Designing a nanobody against a bacterial four-helix bundle

How does a binder grip a surface where oily and charged side chains lie side by side? On this target, a four-helix bundle protein from candidate-phyla bacteria, helical leucines sit among acids, with arginines nearby. Covering the leucines hides them from water, but any charge buried along the way needs a partner.

Target sequence: MAIRPYSLGDRGVNSELRIYRLAVDIGELSWEEVQGWENFAKWTIGKQLVESADGISATMMEGYYRNQPGDKRKFFQYALSSAKETELWCWKAQNRKIMSPEKYSTIKDLINDLLPQLVNFIKSIH

Starting nanobody: QVQLQESGGGLVQAGGSLRLSCAASGRTSSIKVMGWFRQAPGKEREFVATILRSSGYTYYTDSVKGRFTISRDNAKNTVYLQMNSLKPDDTAVYYCAASDDLVVFYPTPDDFDYWGQGTQVTVSS

Folding the sequences together gives this model.
Amino acid sequence: MAIRPYSLGDRGVNSELRIYRLAVDIGELSWEEVQGWENFAKWTIGKQLVESADGISATMMEGYYRNQPGDKRKFFQYALSSAKETELWCWKAQNRKIMSPEKYSTIKDLINDLLPQLVNFIKSIH
Amino acid sequence: QVQLQESGGGLVQAGGSLRLSCAASGRTSSIKVMGWFRQAPGKEREFVATILRSSGYTYYTDSVKGRFTISRDNAKNTVYLQMNSLKPDDTAVYYCAASDDLVVFYPTPDDFDYWGQGTQVTVSS
Repeated sequence: MAIRPYSLGDRGVNSELRIYRLAVDIGELSWEEVQGWENFAKWTIGKQLVESADGISATMMEGYYRNQPGDKRKFFQYALSSAKETELWCWKAQNRKIMSPEKYSTIKDLINDLLPQLVNFIKSIH
Repeated sequence: QVQLQESGGGLVQAGGSLRLSCAASGRTSSIKVMGWFRQAPGKEREFVATILRSSGYTYYTDSVKGRFTISRDNAKNTVYLQMNSLKPDDTAVYYCAASDDLVVFYPTPDDFDYWGQGTQVTVSS
């Protein structure tokens, strides 16, 4: 069964949403990874990782629909913080030998691709 | 500023194998992901496989999993698609694609910045 690409609601503004696509991929990659972990790891560090990773796109979605620039900027700043938290949980998972170096490197690369674009987007909000 | 050149296409019998190559030239340092799409006559260009340049993480469309393998040689700025157990339904023009931004799940043509001219793969029954 073919799975359709993700999109941001009915707005159809995909070119402005490369940061949203990256955030969704980080969340899905984290979900896929955690599903393979032993239960103790799933319920502790896995829960934290999935929540922060999915939180990136979730807070971007919230910020996207804010009308006031200060509110919009704040939610995208929350997304930035969630991305940093996601990297921390991935680093811990690798150090605890739960996450492979390859998967850690993949998620970290996505975060590093996202962060400067997200910062630039926040600066563009007035 | 990035040129992609595919090679290795051709005619093969069902059950056979082909290996496609895609060499990138020009300002390739910005490329973060490379992959393959294909287009059968009268159909839309569809995703086949990607590989992230740095980590080597691979992603495949369901219909080619277990039969196709994407790989890379970063020193040569080249990616390969090993296609085994070919079926008539695999007949298409295969396009190499590359992007300056990472994409993992459900890639679409709009996710990619650079494209090759394509190489024909024909699988006879």

Numbering runs sequentially along each chain rather than following an antibody scheme, and residues belong to the binder unless marked as the target's. The binding loops are CDR1, CDR2 and CDR3. Every structure here is predicted, and every outcome is computed from those structures rather than measured. Each step makes one swap in the running best, initially the starting nanobody, and is judged against it.

Step 1. What would you expect V103→D in CDR3 to do to binding?

Result: It is predicted to weaken it greatly. V103 only grazes target R21 and D25, and the variant has no reliable placement. Aspartate might have paired with the arginine, but repulsion from D25 and the cost of shedding water may outweigh that.

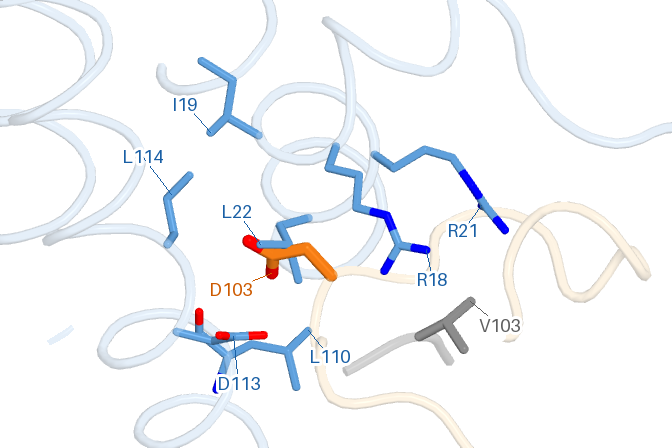
V103→D laid onto the earlier pose near target R21 and D25, with the old side chain gray, the new one orange and target residues blue. Here and below, any dashes link polar atoms that lie close in one sampled model; the text goes by what most predictions agree on, which may be fewer bonds.

Step 2. How would you characterise the effect of V104→L in CDR3?

Result: Very unfavourable, as modelled. V104 rests against target D25 and L110, and its backbone hydrogen-bonds to D25. With leucine, the docking becomes uncertain. Both side chains are oily, so the extra length or different branching is the likely problem.

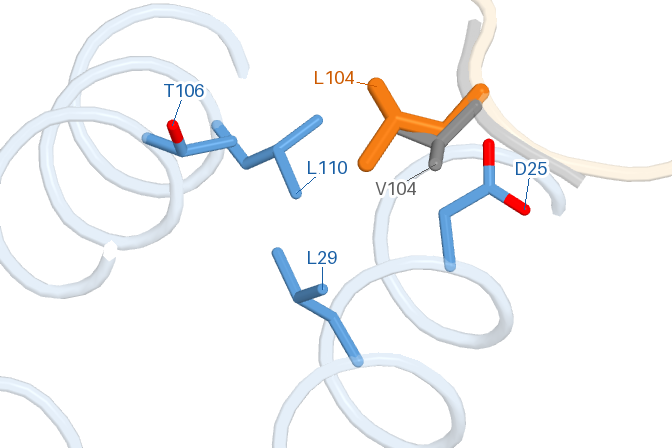
V104→L beside target D25, L29 and L110.

Step 3. What is the consequence for binding of P107→E in CDR3?

Result: Sharply reduced predicted binding. P107 just brushes target R21, and glutamate yields no dependable complex despite offering the opposite charge. Proline's rigid ring may help shape the loop.

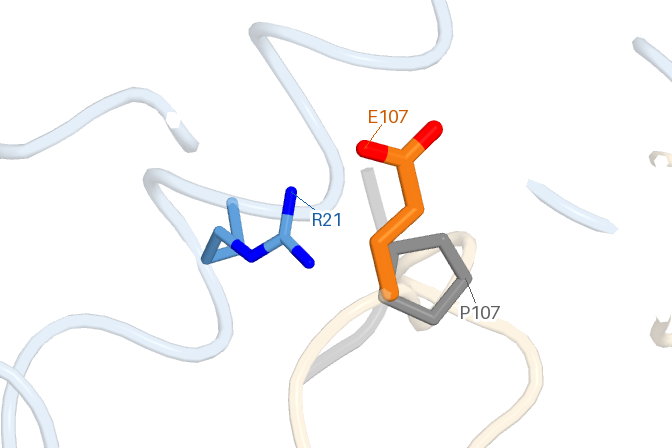
P107→E laid onto the earlier pose near target R21.

Step 4. What should F105→M in CDR3 do to binding strength?

Result: The prediction is that it weakens. F105 lies against target D25, E28 and L29, with backbone hydrogen bonds to R21 and D25. Methionine leaves the pose in doubt, suggesting that a flexible oily chain cannot replace the flat ring.

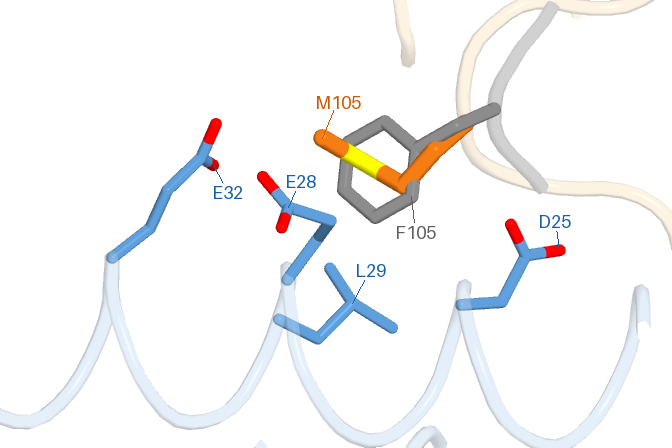
F105→M beside target D25, E28 and L29.

Step 5. How would you describe the effect of F105→Y?

Result: Unfavourable: computed binding suffers. Tyrosine keeps the phenylalanine's contacts, also touches target Y6 and E32, and hydrogen-bonds to E32. These contacts do not explain the decline, though partly burying a hydroxyl may cost more than its bond repays.

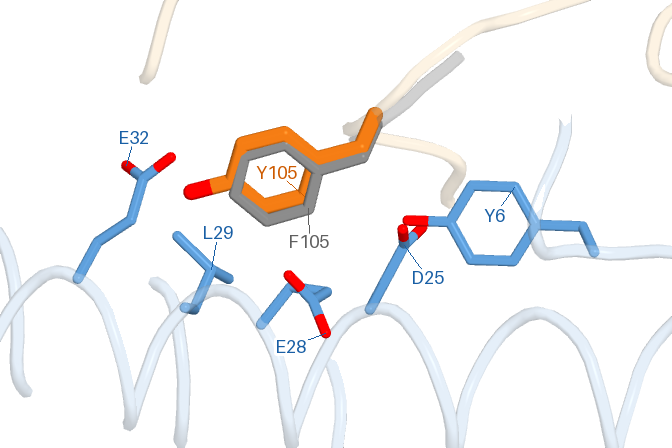
F105→Y among target Y6, D25, E28, L29 and E32.

Step 6. What follows from L102→K in CDR3?

Result: Much reduced binding is predicted. L102 nestles against target D109, L110 and D113, whereas the lysine variant finds no convincing position. The two acids seem to invite a positive charge, but covering L110 probably matters more.

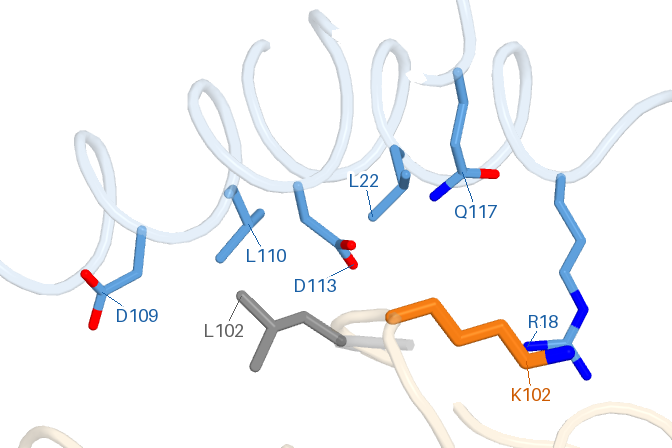
L102→K laid onto the earlier pose near target D109, L110 and D113.

Step 7. What would you expect of K32→Y in CDR1?

Result: Far weaker modelled binding. K32 forms a salt bridge, a pairing of opposite charges, with target D113. Tyrosine is neutral and bulkier, and the complex becomes uncertain, plausibly because that pairing is gone.

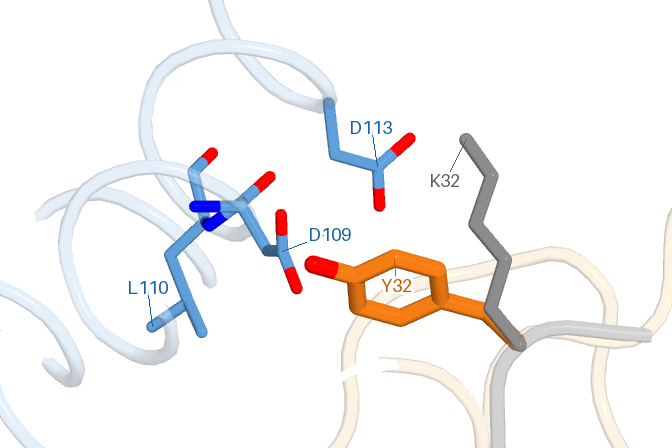
K32→Y laid onto the earlier pose near target D109, L110 and D113.

Step 8. How would you characterise L52→S in CDR2?

Result: Strongly unfavourable for predicted binding. L52 has only glancing contact with target T106 and L110, yet serine leaves no trustworthy pose. So little contact hardly explains the loss; leucine may support the neighbouring loops.

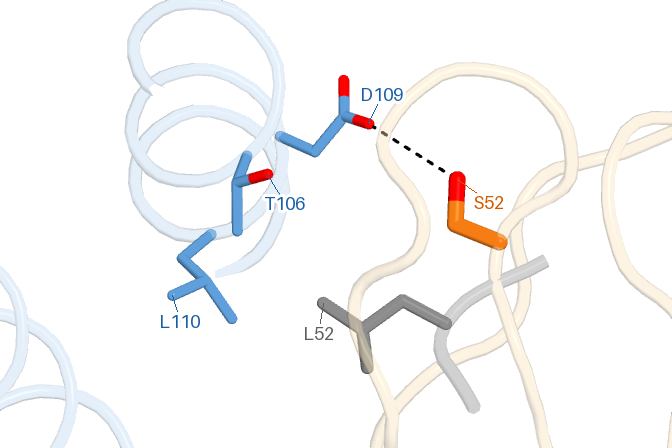
L52→S near target T106, D109 and L110.

Step 9. What is the binding consequence of F112→Y in CDR3?

Result: Essentially unaltered predicted binding. Neither ring makes lasting contact with the target, so the added hydroxyl presumably has little to affect. The starting nanobody remains the running best.

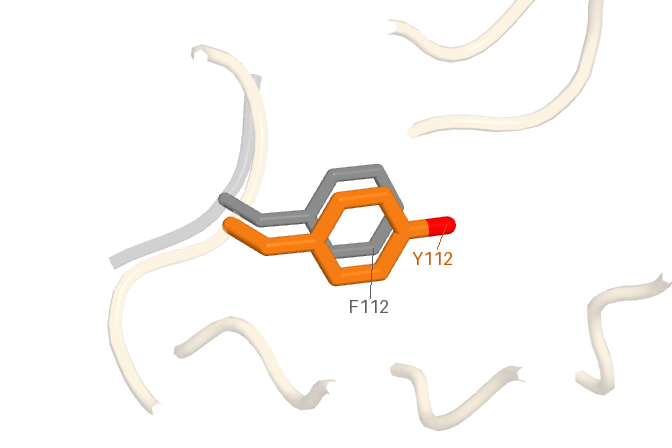
F112→Y, with no target residue close enough to be drawn.

Step 10. What might F105→R do to binding, if anything?

Result: It is expected to weaken it severely. Arginine replaces the ring lying on target D25, E28 and L29, and no clear docking emerges. Complementing the acids apparently cannot make up for losing a nonpolar face against the leucine.

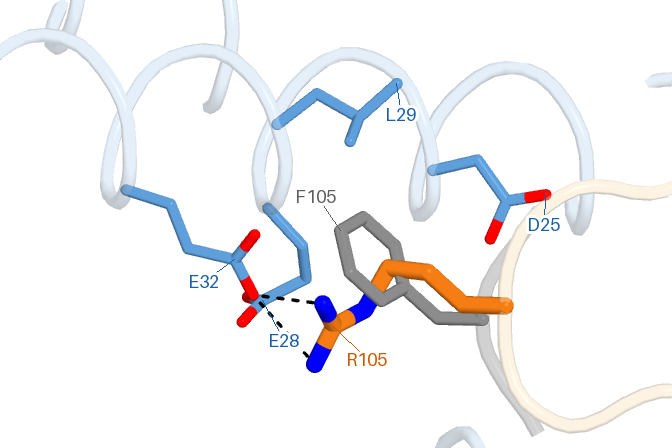
F105→R beside target D25, E28, L29 and E32.

Step 11. How would you judge Y57→P in CDR2?

Result: Highly unfavourable in the model. Y57 spans target L29, K103 and T106 and hydrogen-bonds to E32. The proline variant cannot be placed with confidence, perhaps because proline lacks both the reach and the hydroxyl, and constrains the backbone too.

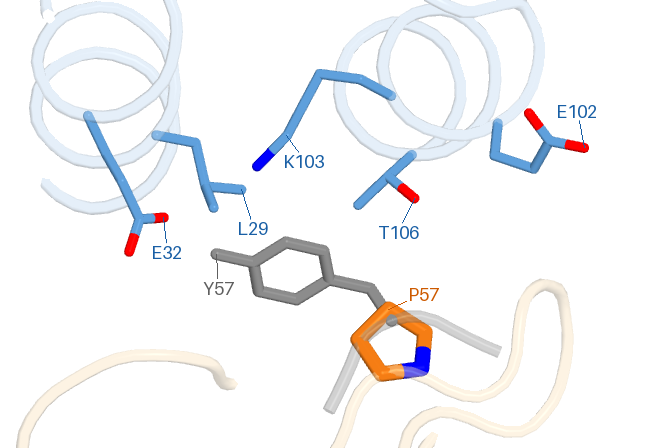
Y57→P near target L29, E32, K103 and T106.

Step 12. What is the consequence of F105→S?

Result: Greatly reduced computed binding, with the pose unresolved. Serine is probably too small to cover target D25, E28 and L29 as the ring does. Of the replacements tried here, only aromatic tyrosine holds a clear pose, and none matches phenylalanine.

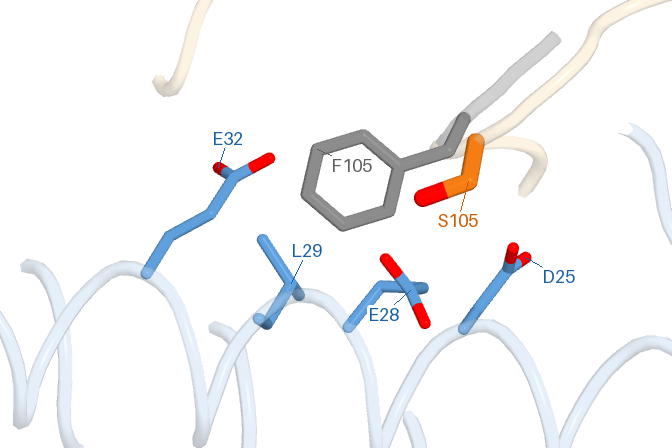
F105→S beside target D25, E28 and L29.

Step 13. What would you expect D101→N in CDR3 to do?

Result: It is predicted to strengthen binding. D101 forms a salt bridge with target R18 but also sits near the like charge of target D113. Asparagine, similar in size but neutral, keeps no consistent contact. Relieving the repulsion seems worth more than the bridge, and N101 joins the running best.

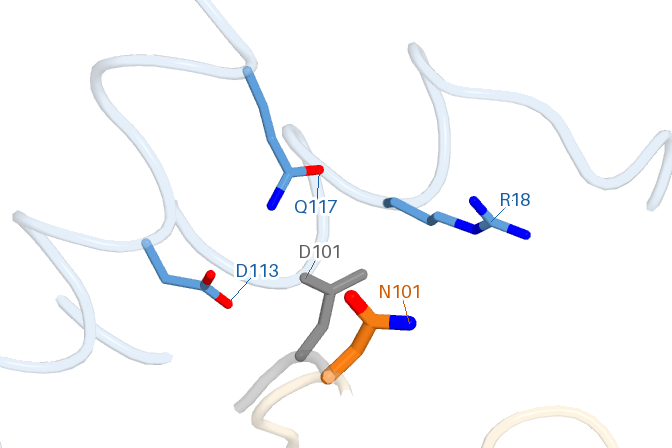
D101→N near target R18, D113 and Q117.

Step 14. How would you characterise S55→G in CDR2?

Result: Unfavourable: modelled binding suffers. S55 sits against target S105 and T106 and hydrogen-bonds to the latter, while glycine merely skims them and target E102. Elsewhere, T108 gains contact with target R4, but F105 loses touch with target E32 and Y106 loses its backbone bond to target R21. The serine may help steady the whole interface.

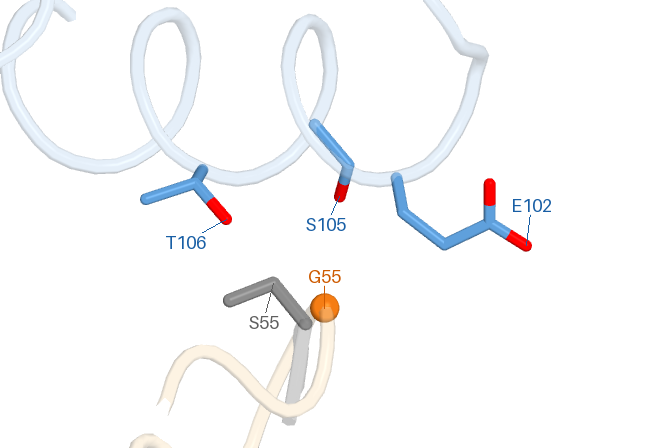
S55→G near target E102, S105 and T106.

Step 15. What follows for binding from S55→R?

Result: A steep predicted reduction. The serine's contacts with target S105 and T106 give way to an uncertain complex. Arginine may be too large for a position so close to the helix.

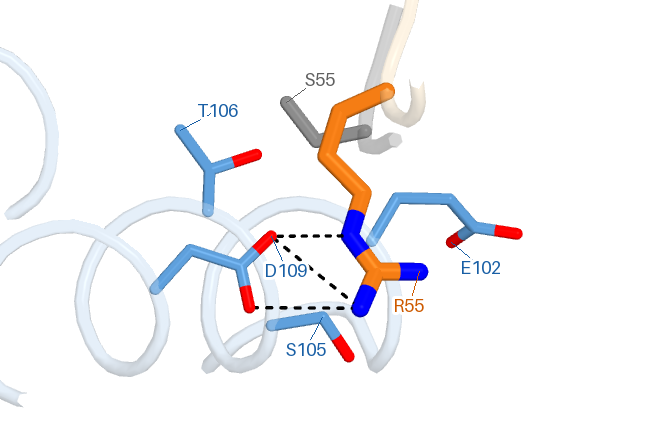
S55→R near target E102, S105, T106 and D109.

Step 16. What should S55→E do to binding strength?

Result: It is computed to weaken it greatly, again without a settled pose. Since both charges fare badly and glycine also falls short, the spot beside target T106 seems to suit a small, neutral hydrogen-bonding group.

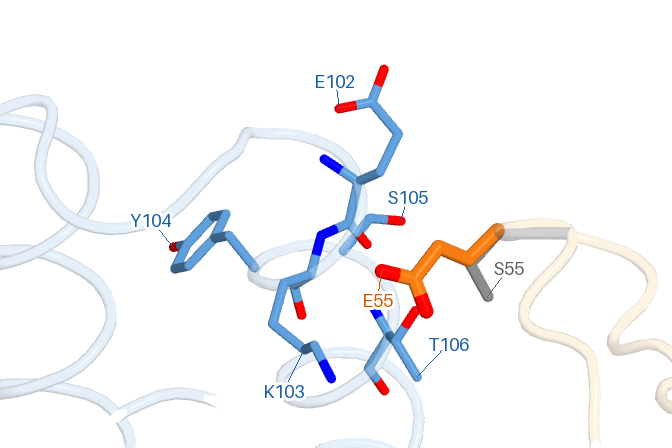
S55→E laid onto the earlier pose near target E102, S105 and T106.

Step 17. How would you describe the effect of S54→N in CDR2?

Result: Favourable: predicted binding improves. S54 hydrogen-bonds to target D109, and asparagine keeps that bond while also resting against the residue. Its longer amide may meet the acid more comfortably. N54 joins N101 in the running best.

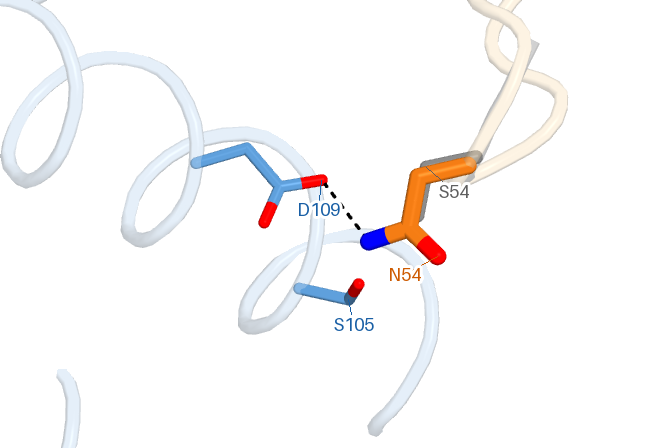
S54→N beside target S105 and D109.

Step 18. What is the binding consequence of V103→F in CDR3?

Result: Enhanced predicted binding. Where valine only grazes target R21 and D25, phenylalanine lies against R21, although a contact between N101 and target R18 drops out. An aromatic face can pair well with arginine without bringing a negative charge near D25, which may explain the contrast with aspartate. F103 is kept.

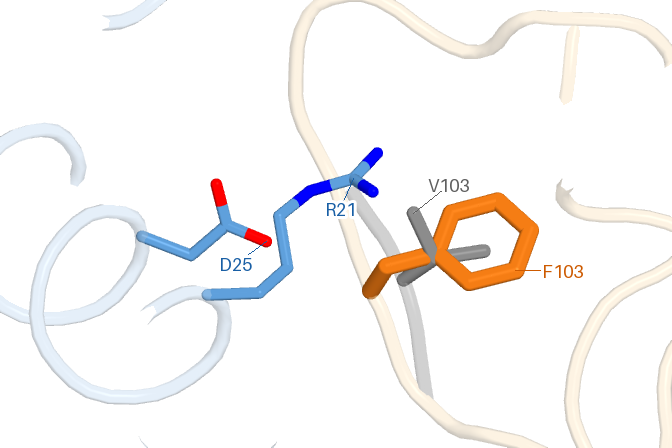
V103→F beside target R21 and D25.

The best design overall carries D101→N, S54→N and V103→F. It has a confidently modelled interface and is predicted to bind far better than the start.

Final nanobody: QVQLQESGGGLVQAGGSLRLSCAASGRTSSIKVMGWFRQAPGKEREFVATILRNSGYTYYTDSVKGRFTISRDNAKNTVYLQMNSLKPDDTAVYYCAASDNLFVFYPTPDDFDYWGQGTQVTVSS

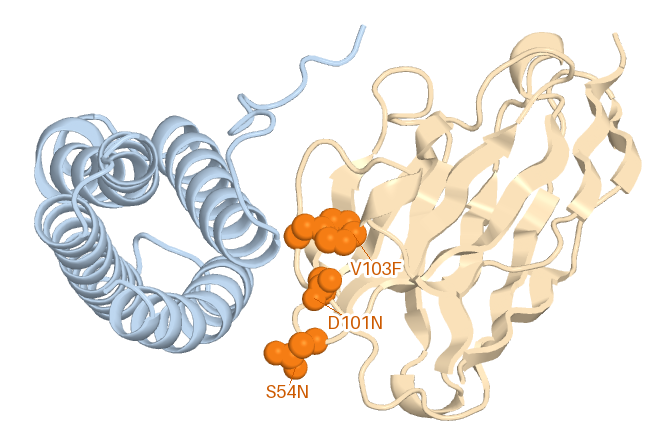
The final complex, with the target pale blue, the binder pale orange and the changed side chains as orange spheres.

For this target, the predictions favour a nonpolar CDR3 core: leucine at 102 and compact valine at 104 against target L110, phenylalanine at 103 against target R21, and phenylalanine at 105 over target L29, with backbone hydrogen bonds to target R21 and D25. Y106 meets the target's loop from I3 to P5, and Y57 adds another ring on target L29 while bonding to target E32.

Around that core, they favour well-matched polar groups: K32 with target D113, D111 with target R21, N54 with target D109 and small S55 with target T106. Position 101 does better with an amide than an acid, and L52 and P107 are worth keeping despite their light contact.

The modelled outcomes argue against charges at 55, lysine at 102, acids at 103 or 107, a longer side chain at 104 and any of the tested replacements for F105. A nearby opposite charge or an extra hydrogen bond is not enough to justify a swap here.